Binder edits against an alphaproteobacterial methylated-DNA--protein-cysteine methyltransferase

The binder covers a surface of this methyltransferase made up of a stretch of strand, the loops beside it and one face of a helix, where hydrophobic and charged side chains lie close together. All structures and binding effects described here are inferred by computation, not observed in an experiment.

Target sequence: MEDFAAIDKHTADKKHVSKRITQYCYVDSPIGKLMLAGCVQGLRMISFPTGPQIKDPLDGWTLTPSCFPQTQHELCAYFDGHLQEFKAPIFLEGTHFQKQVWAALLNVPYGECASYGDIAKAIDNPGSARAVGGANNANPIPIIVPCHRIIGANKSLTGFGGGLNTKKALLSHEAKYAVFPDRLL

Starting binder, a 70-residue minibinder: MKIFKSDESKLKDEDFEEFKKEFAKHGIKAERVALNVISLKNEKGDEAYAMAQNKKDLEEILRTILKYFQ

Computed backbone of the complex, before any changes:
């Protein structure tokens, strides 16, 4: 029945870690300390502090508290309820299919959800819902690329790189502030 | 300062097409990959993504990406 070897979930759904990453920093948030990683060109990865896809800094990465200043500001504003759309450019590495899925995710509005089938249709590949789930799990920049906004057709919360509690927290956060269009609360 | 949702939440086609030409002057291929999402690719194969709701966002993206793609 159970397979305790499968508890080593760190190897089952690992997202790709770009070889171009050279620097990282941390941002405090209500869901814990987020790691931002990338290069001088810009952000390439966010790691949650919890869940099966936690990433530690690799050898050769330099802790640079001032890096990605626009992203740091926007994440703070997002969690304060003052920002619903991220403007900082991000750098995505992956297959063509993965990048199509991540671009479609970016278009899912704040406070809303989409099914895997909705995303498959949006990328003109309506038979690809299962593969969309794989691409969603491989998302290197969660929160900004809103993988948390995809849920199952039956509204189930399936696997999430930061853990299901993180997914619930992000969805609850957005539901709260989507109801209050005046952000001067 | 007050942040608000407005009719400017959707990037206009004419604004994107204008800035597509501006990006191209710097060797950057811009594509609209979703309603408010653009991709930016240089000749070295770097590929960035950005959200843009209006012309002001496109101006900011242009200044930012030129700094980082060069």
């Amino acid at each position: 029945m159970e397979d305790f070897a499968a508890i080593d979930k760190h190897t089952a759904d690992k997202k790709h870690v770009s070889k171009r990453i050279t620097q990282y920093c941390y941002v405090d948030s209500p869901i814990g300390k987020l790691m931002l990683a990338g290069c001088v060109q810009g952000l390439r990865m966010i790691s949650f502090p919890t869940g099966p896809q936690i990433k530690d800094p690799l050898d050769g990465w330099t802790l640079t508290p001032s890096c990605f200043p626009q992203t740091q500001h926007e994440l703070c504003a997002y969690f304060d309820g003052h920002l619903q759309e991220f403007k900082a450019p991000i750098f995505l590495e992956g297959t063509h299919f993965q990048k199509q899925v991540w671009a479609a995710l970016l278009n899912v509005p704040y406070g809303e959800c989409a099914s895997y089938g909705d995303i498959a249709k949006a990328i003109d590949n309506p038979g690809s819902a299962r593969a969309v789930g794989g691409a969603n799990n491989a998302n290197p920049i969660p929160i900004i690329v809103p993988c948390h906004r995809i849920i199952g057709a039956n509204k189930s919360l399936t696997g999430f790189g930061g853990g299901l509690n993180t997914k619930k927290a992000l969805l609850s956060h957005e539901a709260k502030y989507a109801v209050f269009p005046d952000r001067l609360l | 300062m007050k942040i608000f949702k407005s009719d400017e939440s959707k990037l206009k086609d004419e604004d994107f097409e204008e800035f597509k030409k501006e990006f191209a002057k710097h060797g950057i291929k811009a594509e609209r990959v979703a309603l408010n999402v653009i991709s930016l690719k240089n000749e070295k194969g770097d590929e960035a993504y950005a959200m843009a709701q209006n012309k002001k966002d496109l101006e900011e993206i242009l200044r930012t990406i030129l700094k980082y793609f060069q």

In the starting model, the binder's third strand pairs with the target's backbone at I90, and its second helix lies over target K87 and P89. Its first two strands reach target A103, L106 and N107. Each candidate is made from the current lead, initially the starting binder, and compared with it.

1. With A50→I and E60→I, the binder is predicted to underperform the current lead. Binder position 50, in the third strand, rests on target P89 as either residue, while position 60, in the second helix, has no lasting target contact. That helix loses the packing of D57 on target K87 and of T64 on target P89. The bulkier I50 may push it away, though the two edits are not tested separately. Neither is kept.

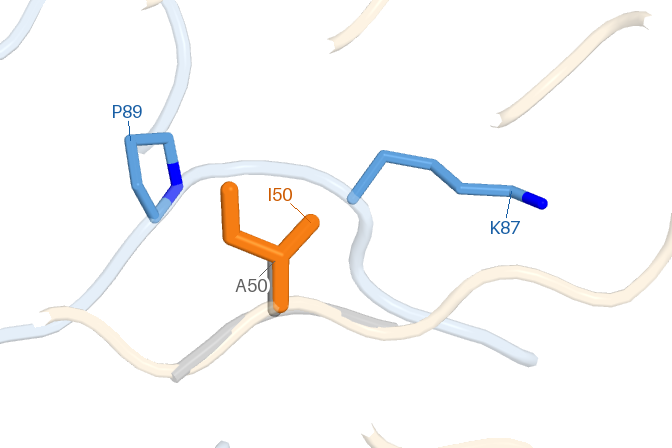
Binder edit A50→I beside target K87 and P89, with the old side chain in gray, the new one in orange and target residues in blue. Dashes in these pictures mark polar contacts in a single prediction; the text follows the consensus of the predictions, so the two can differ.

2. As a result of M51→R, predicted affinity toward the target is gained. In the third strand, methionine lies against target F86 and L106. Arginine keeps the L106 packing and adds hydrogen bonds to the backbone of target L106 and I144. These plausibly outweigh the nearby like charge of target R149 and the lost packing on F86 and between binder Q53 and target E85. This candidate becomes the current lead.

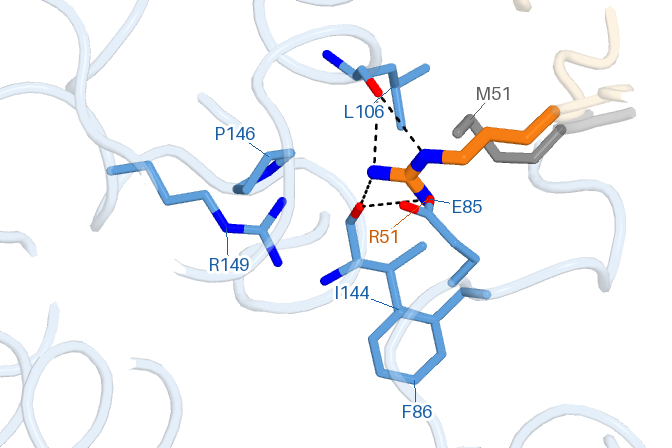
Binder edit M51→R among target E85, F86, L106, I144 and R149.

3. There is reason to expect that D46→S with E47→G makes binding much weaker. In the current lead, these third-strand acids face basic residues: D46 forms salt bridges with target R20 and R44, and E47 with target K99. D46 also hydrogen-bonds to target Q41, and the E47 backbone pairs with target L92. The candidate has no reliable bound model. Removing both charges is a likely cause, and glycine may also loosen the strand. Both edits are dropped.

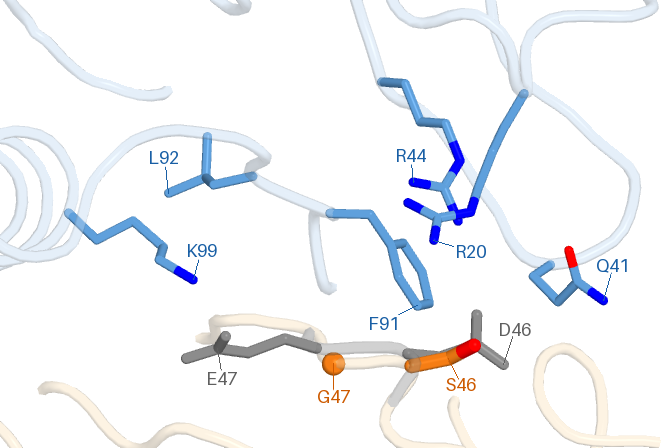
Binder edits D46→S and E47→G near target R20, Q41, R44, L92 and K99.

4. All told, the F19→I variant is predicted to bind about as well as the current lead. Position 19 lies in the binder's first helix, and neither hydrophobic side chain holds a contact with the target. A hydrogen bond from binder Q53 to target K87 disappears at no evident cost. F19 stays.

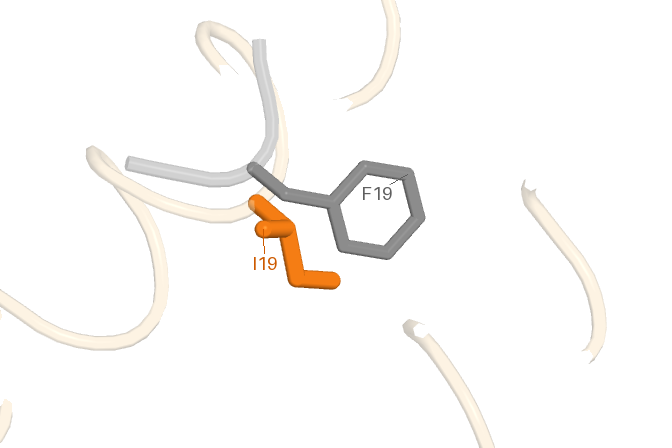
Binder edit F19→I, with no target residue close enough to draw.

5. If the binder undergoes E47→F, its complex with the target is expected to form far less readily. Glutamate pairs with target K99 through its charge and with target L92 through its backbone; with phenylalanine, the binder cannot be placed on the target with confidence. An aromatic ring cannot form the salt bridge, which suggests that the acid matters here. E47 stays.

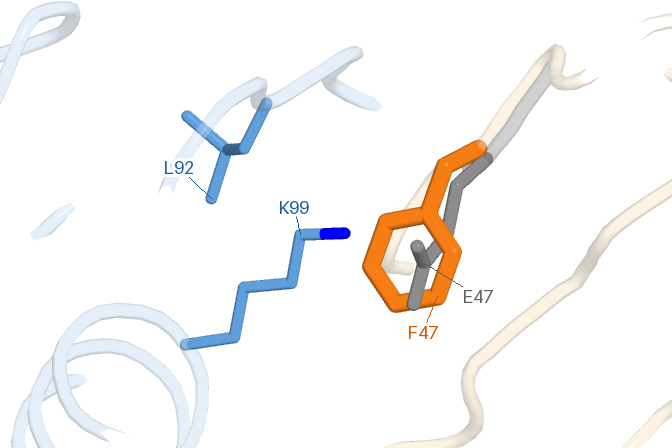
Binder edit E47→F near target L92 and K99.

6. Carrying D46→E and R51→I, the binder is predicted to fall far short of the current lead. The longer acid at 46 still reaches target R20 and Q41, but loses target R44 and F91. Isoleucine at 51 touches target L106 but has no polar tip to bond with the target's backbone. Binder Q53 regains its packing on target E85, while the backbone bond between binder E47 and target L92 breaks. Both ends of the strand appear less well held, so neither edit can take the blame alone. Both are discarded.

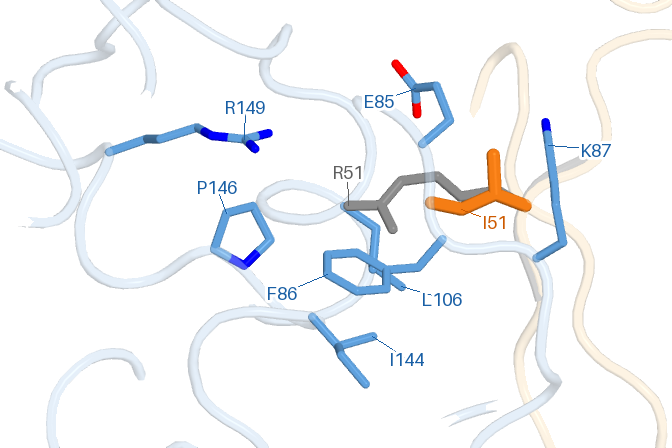
Binder edit R51→I among target E85, F86, L106, I144 and R149.

7. With K2→A, predicted affinity is essentially neither gained nor lost. Position 2 sits in the binder's N-terminal loop, and neither residue makes a persistent target contact in this comparison, consistent with a dispensable lysine side chain. The edit is not carried forward.

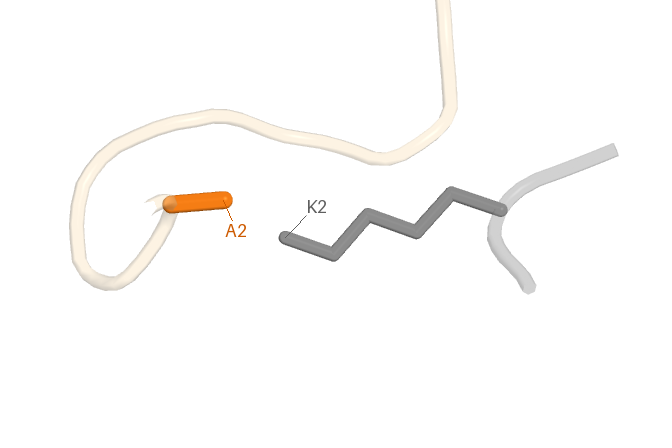
Binder edit K2→A, with the old binder laid onto the new pose and no target residue close enough to draw.

8. There is reason to expect that L35→Y leaves binding about as strong as before. In the loop between the binder's first two strands, leucine only grazes target N107, whereas tyrosine packs against it. Binder I3 also meets target D118, and binder F4 meets target N107 and V108. The added contact at this edge brings no clear benefit, and L35 stays.

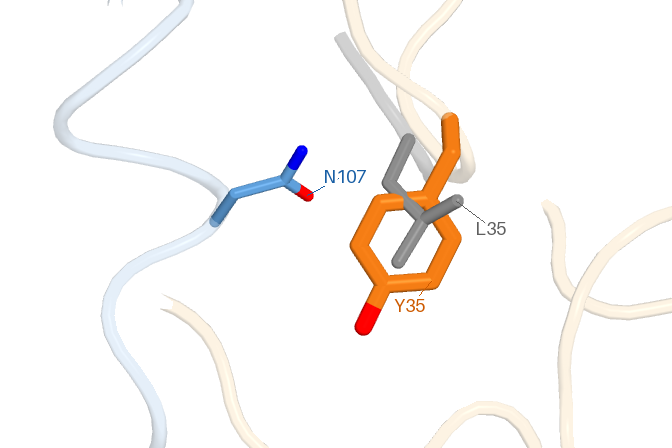
Binder edit L35→Y beside target N107.

9. Overall, the F4→W variant binds the target much like the current lead in the prediction. In the N-terminal loop, phenylalanine has no stable contact, whereas tryptophan lies against target N107, V108, P109, A114, D118 and I119 and pairs its backbone with target C113. Binder M1 and K2 also engage. However, the binder shifts, and its third strand loses the bonds to target Q41 and L92 and the packing on target P89. The gains and losses may cancel. F4 stays.

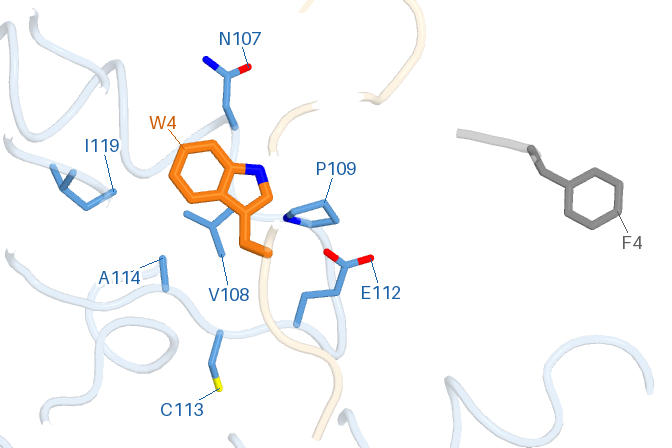
Binder edit F4→W among target N107, V108, P109, C113, A114 and I119, with the old binder laid onto the new pose.

10. If the binder undergoes L35→Y and A48→Q, the complex is predicted to form less readily. This time Y35 only brushes target N107, as leucine does. In the third strand, A48 rests on target F91, and glutamine extends that contact to target P89. Hydrogen bonds from binder D46 to target Q41 and from binder Q53 to target K87 are lost. Since L35→Y alone is about neutral, A48→Q is the likelier cause, perhaps by crowding a longer, polar side chain onto a hydrophobic surface. Neither edit is kept.

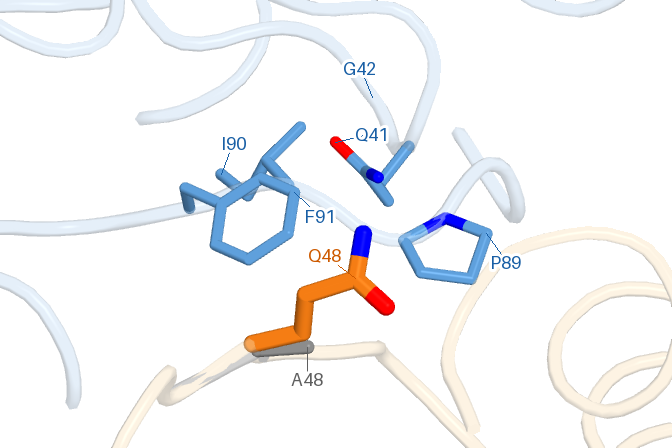
Binder edit A48→Q near target Q41, P89, I90 and F91.

11. With Y49→V and R51→N, the binder is predicted to underperform the current lead by a wide margin. Y49, midway along the third strand, pairs its backbone with target I90 and packs against target L92, while R51 bonds to the backbone of target L106 and I144. The candidate yields no trustworthy complex. Both replacements are shorter and may fail to reach these partners, but their effects cannot be separated. Both are dropped.

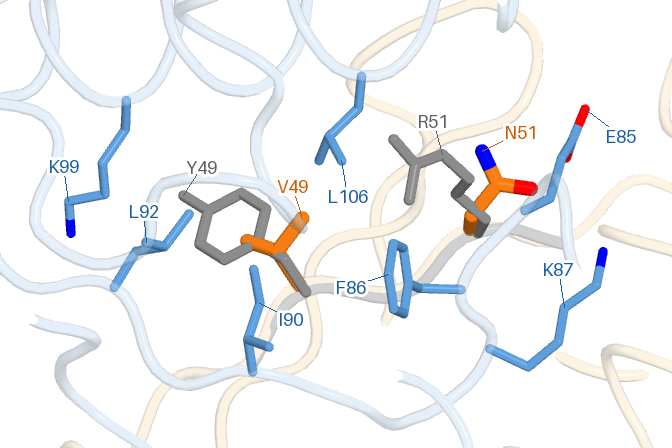
Binder edits Y49→V and R51→N near target E85, I90, L92 and L106.

12. As a result of E8→K and L62→K, the binder gains predicted affinity. Position 8 is in the N-terminal loop and position 62 in the second helix, and neither holds a target contact before or after. The pair makes the binder more positively charged, but the contacts do not explain the gain, and neither edit can be credited alone. Both join R51 in the current lead.

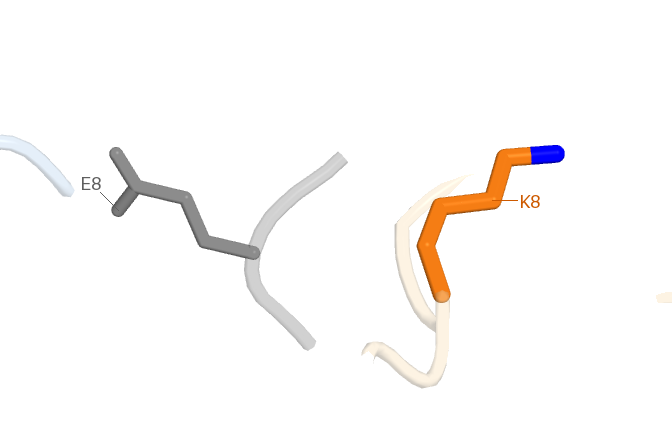
Binder edit E8→K, with the old binder laid onto the new pose and no target residue close enough to draw.

13. There is reason to expect that N42→A makes binding weaker. N42, in the binder's second strand, only skims target Q41, and alanine loses that touch. Nearby, binder D46 gives up its hydrogen bond to Q41, packs against target R20 and comes close to the like charge of target E93. The asparagine may therefore help position D46. N42 stays.

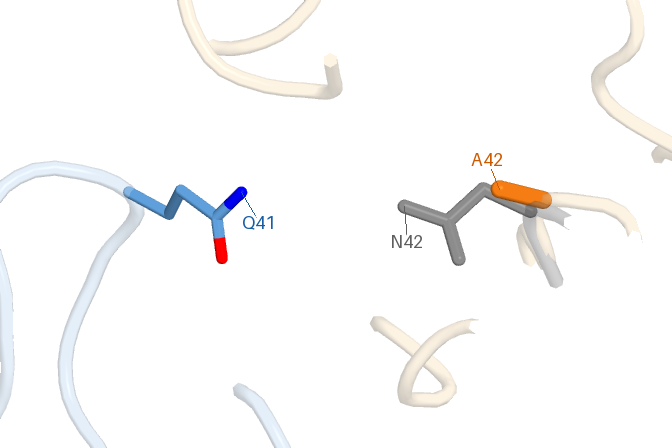
Binder edit N42→A beside target Q41.

14. All told, the variant with D46→S and E47→K is predicted to bind far more weakly. Serine removes the charge that pairs with target R20 and R44, and lysine puts a positive charge where the binder faces target K99. No dependable bound arrangement emerges. This fits a need for acids at this end of the strand, without showing how much each edit costs. Both are rejected.

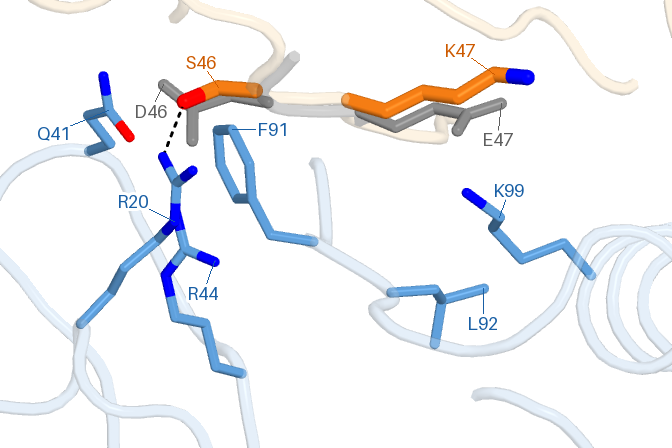
Binder edits D46→S and E47→K near target R20, Q41, R44, L92 and K99.

15. If the binder undergoes R51→K, the complex is expected to form about as readily. Lysine keeps the hydrogen bond to the backbone of target L106, loses the one to target I144 and forms a salt bridge with target E85. The backbone of binder L35 also gains a bond to target N107. Either long, basic side chain seems to suit this site. R51 stays.

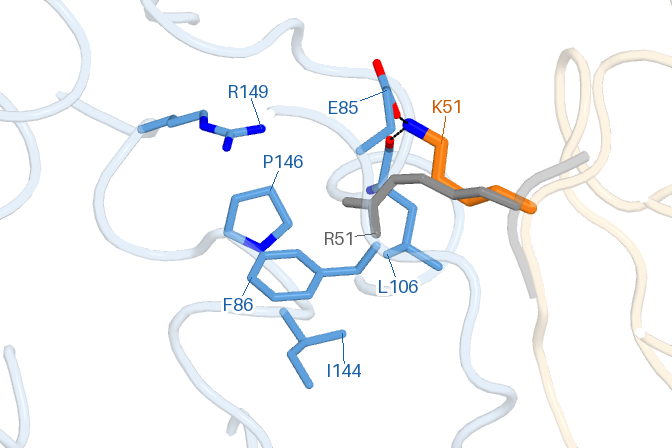
Binder edit R51→K among target E85, F86, L106, I144 and R149.

16. Carrying N36→T, the binder is predicted to do worse than the current lead. In the loop before the second strand, asparagine makes only slight contact with target N107, whereas threonine hydrogen-bonds to it. Binder R51 also gains a bond to the backbone of target F86. These contacts do not account for the decline; a branched side chain may suit the turn less well. N36 stays.

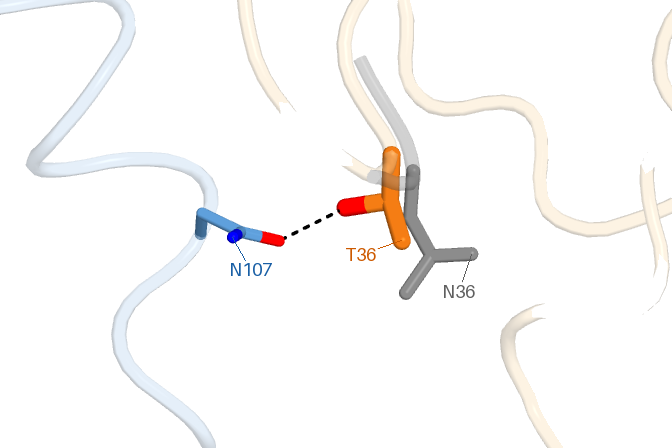
Binder edit N36→T beside target N107.

17. As a result of Y68→A, predicted affinity rises. Near the end of the binder's second helix, both tyrosine and alanine pack against target Q41, so the ring is not needed for that contact. The smaller residue may let the helix settle more comfortably, although no change in contacts demonstrates this. The edit joins the current lead.

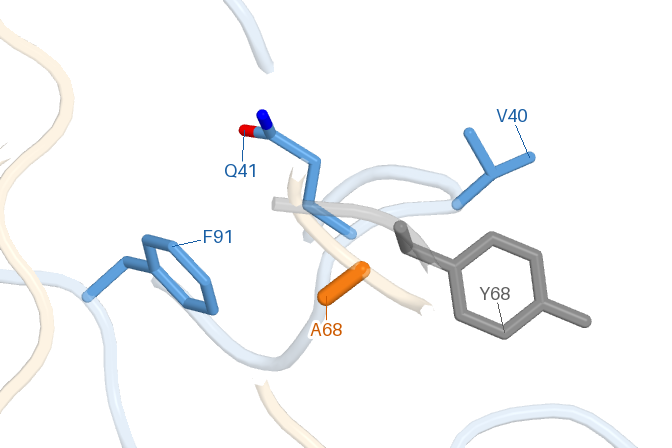
Binder edit Y68→A near target V40, Q41 and F91.

18. There is reason to expect that E47→F with D57→Y makes binding much weaker. F47 keeps the backbone bond to target L92 and still lies against target K99, and Y57, in the second helix, still lies against target K87, but both salt bridges are gone. Binder Y49 gains contacts with target K99 and A103, and binder I65 with target F91. Meanwhile, binder N36 and V37 lose target N107, and binder R51 loses a salt bridge with target E85. Packing appears to be a poor substitute for charge pairing. E47→F is already very costly alone, so the share due to D57→Y is unknown. Neither is kept.

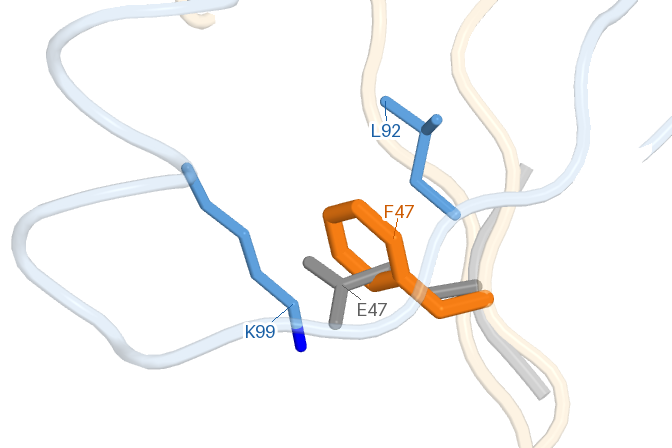
Binder edit E47→F near target L92 and K99.

The best design overall is candidate 17, which carries E8→K, M51→R, L62→K and Y68→A. It is predicted to bind far better than the starting binder, and its interface is modelled with confidence.

Final binder: MKIFKSDKSKLKDEDFEEFKKEFAKHGIKAERVALNVISLKNEKGDEAYARAQNKKDLEEIKRTILKAFQ

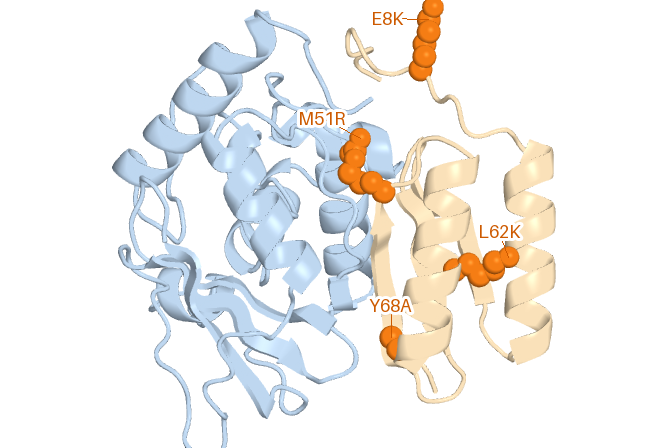
The final complex, with the target in pale blue, the binder in pale orange and the side chains that differ from the start as orange spheres.

The predictions favor a binder whose third strand pairs with the backbone of target I90 and L92 and carries a matching charge at each end. At one end, they favor glutamate at binder 47, facing target K99, and aspartate at 46, facing target R20, R44 and Q41, with N42 nearby. The evidence is firmer for 47, since 46 is never edited alone. At the other end, they favor arginine or lysine at 51, long enough to reach target E85 and the backbone of target L106.

Between those charges, the favored design has alanines at binder 48 and 50 over target F91 and P89, and Y49 against target L92, K99 and L106. Its second helix pairs D57 with target K87 and covers target P89 and F91 with T64, I65 and F69. These preferences rest on paired edits or on the model alone, whereas single edits support alanine over tyrosine at 68 and asparagine over threonine at 36. The lysines at 8 and 62 are favored as a pair, for reasons the contacts do not reveal.

The predictions argue against removing or reversing the strand's acids and, less certainly, against adding bulk at binder 48 or 50 or shortening 49 and 51. Larger aromatic residues at binder 4 or 35 can add contacts around target N107 but bring no predicted gain.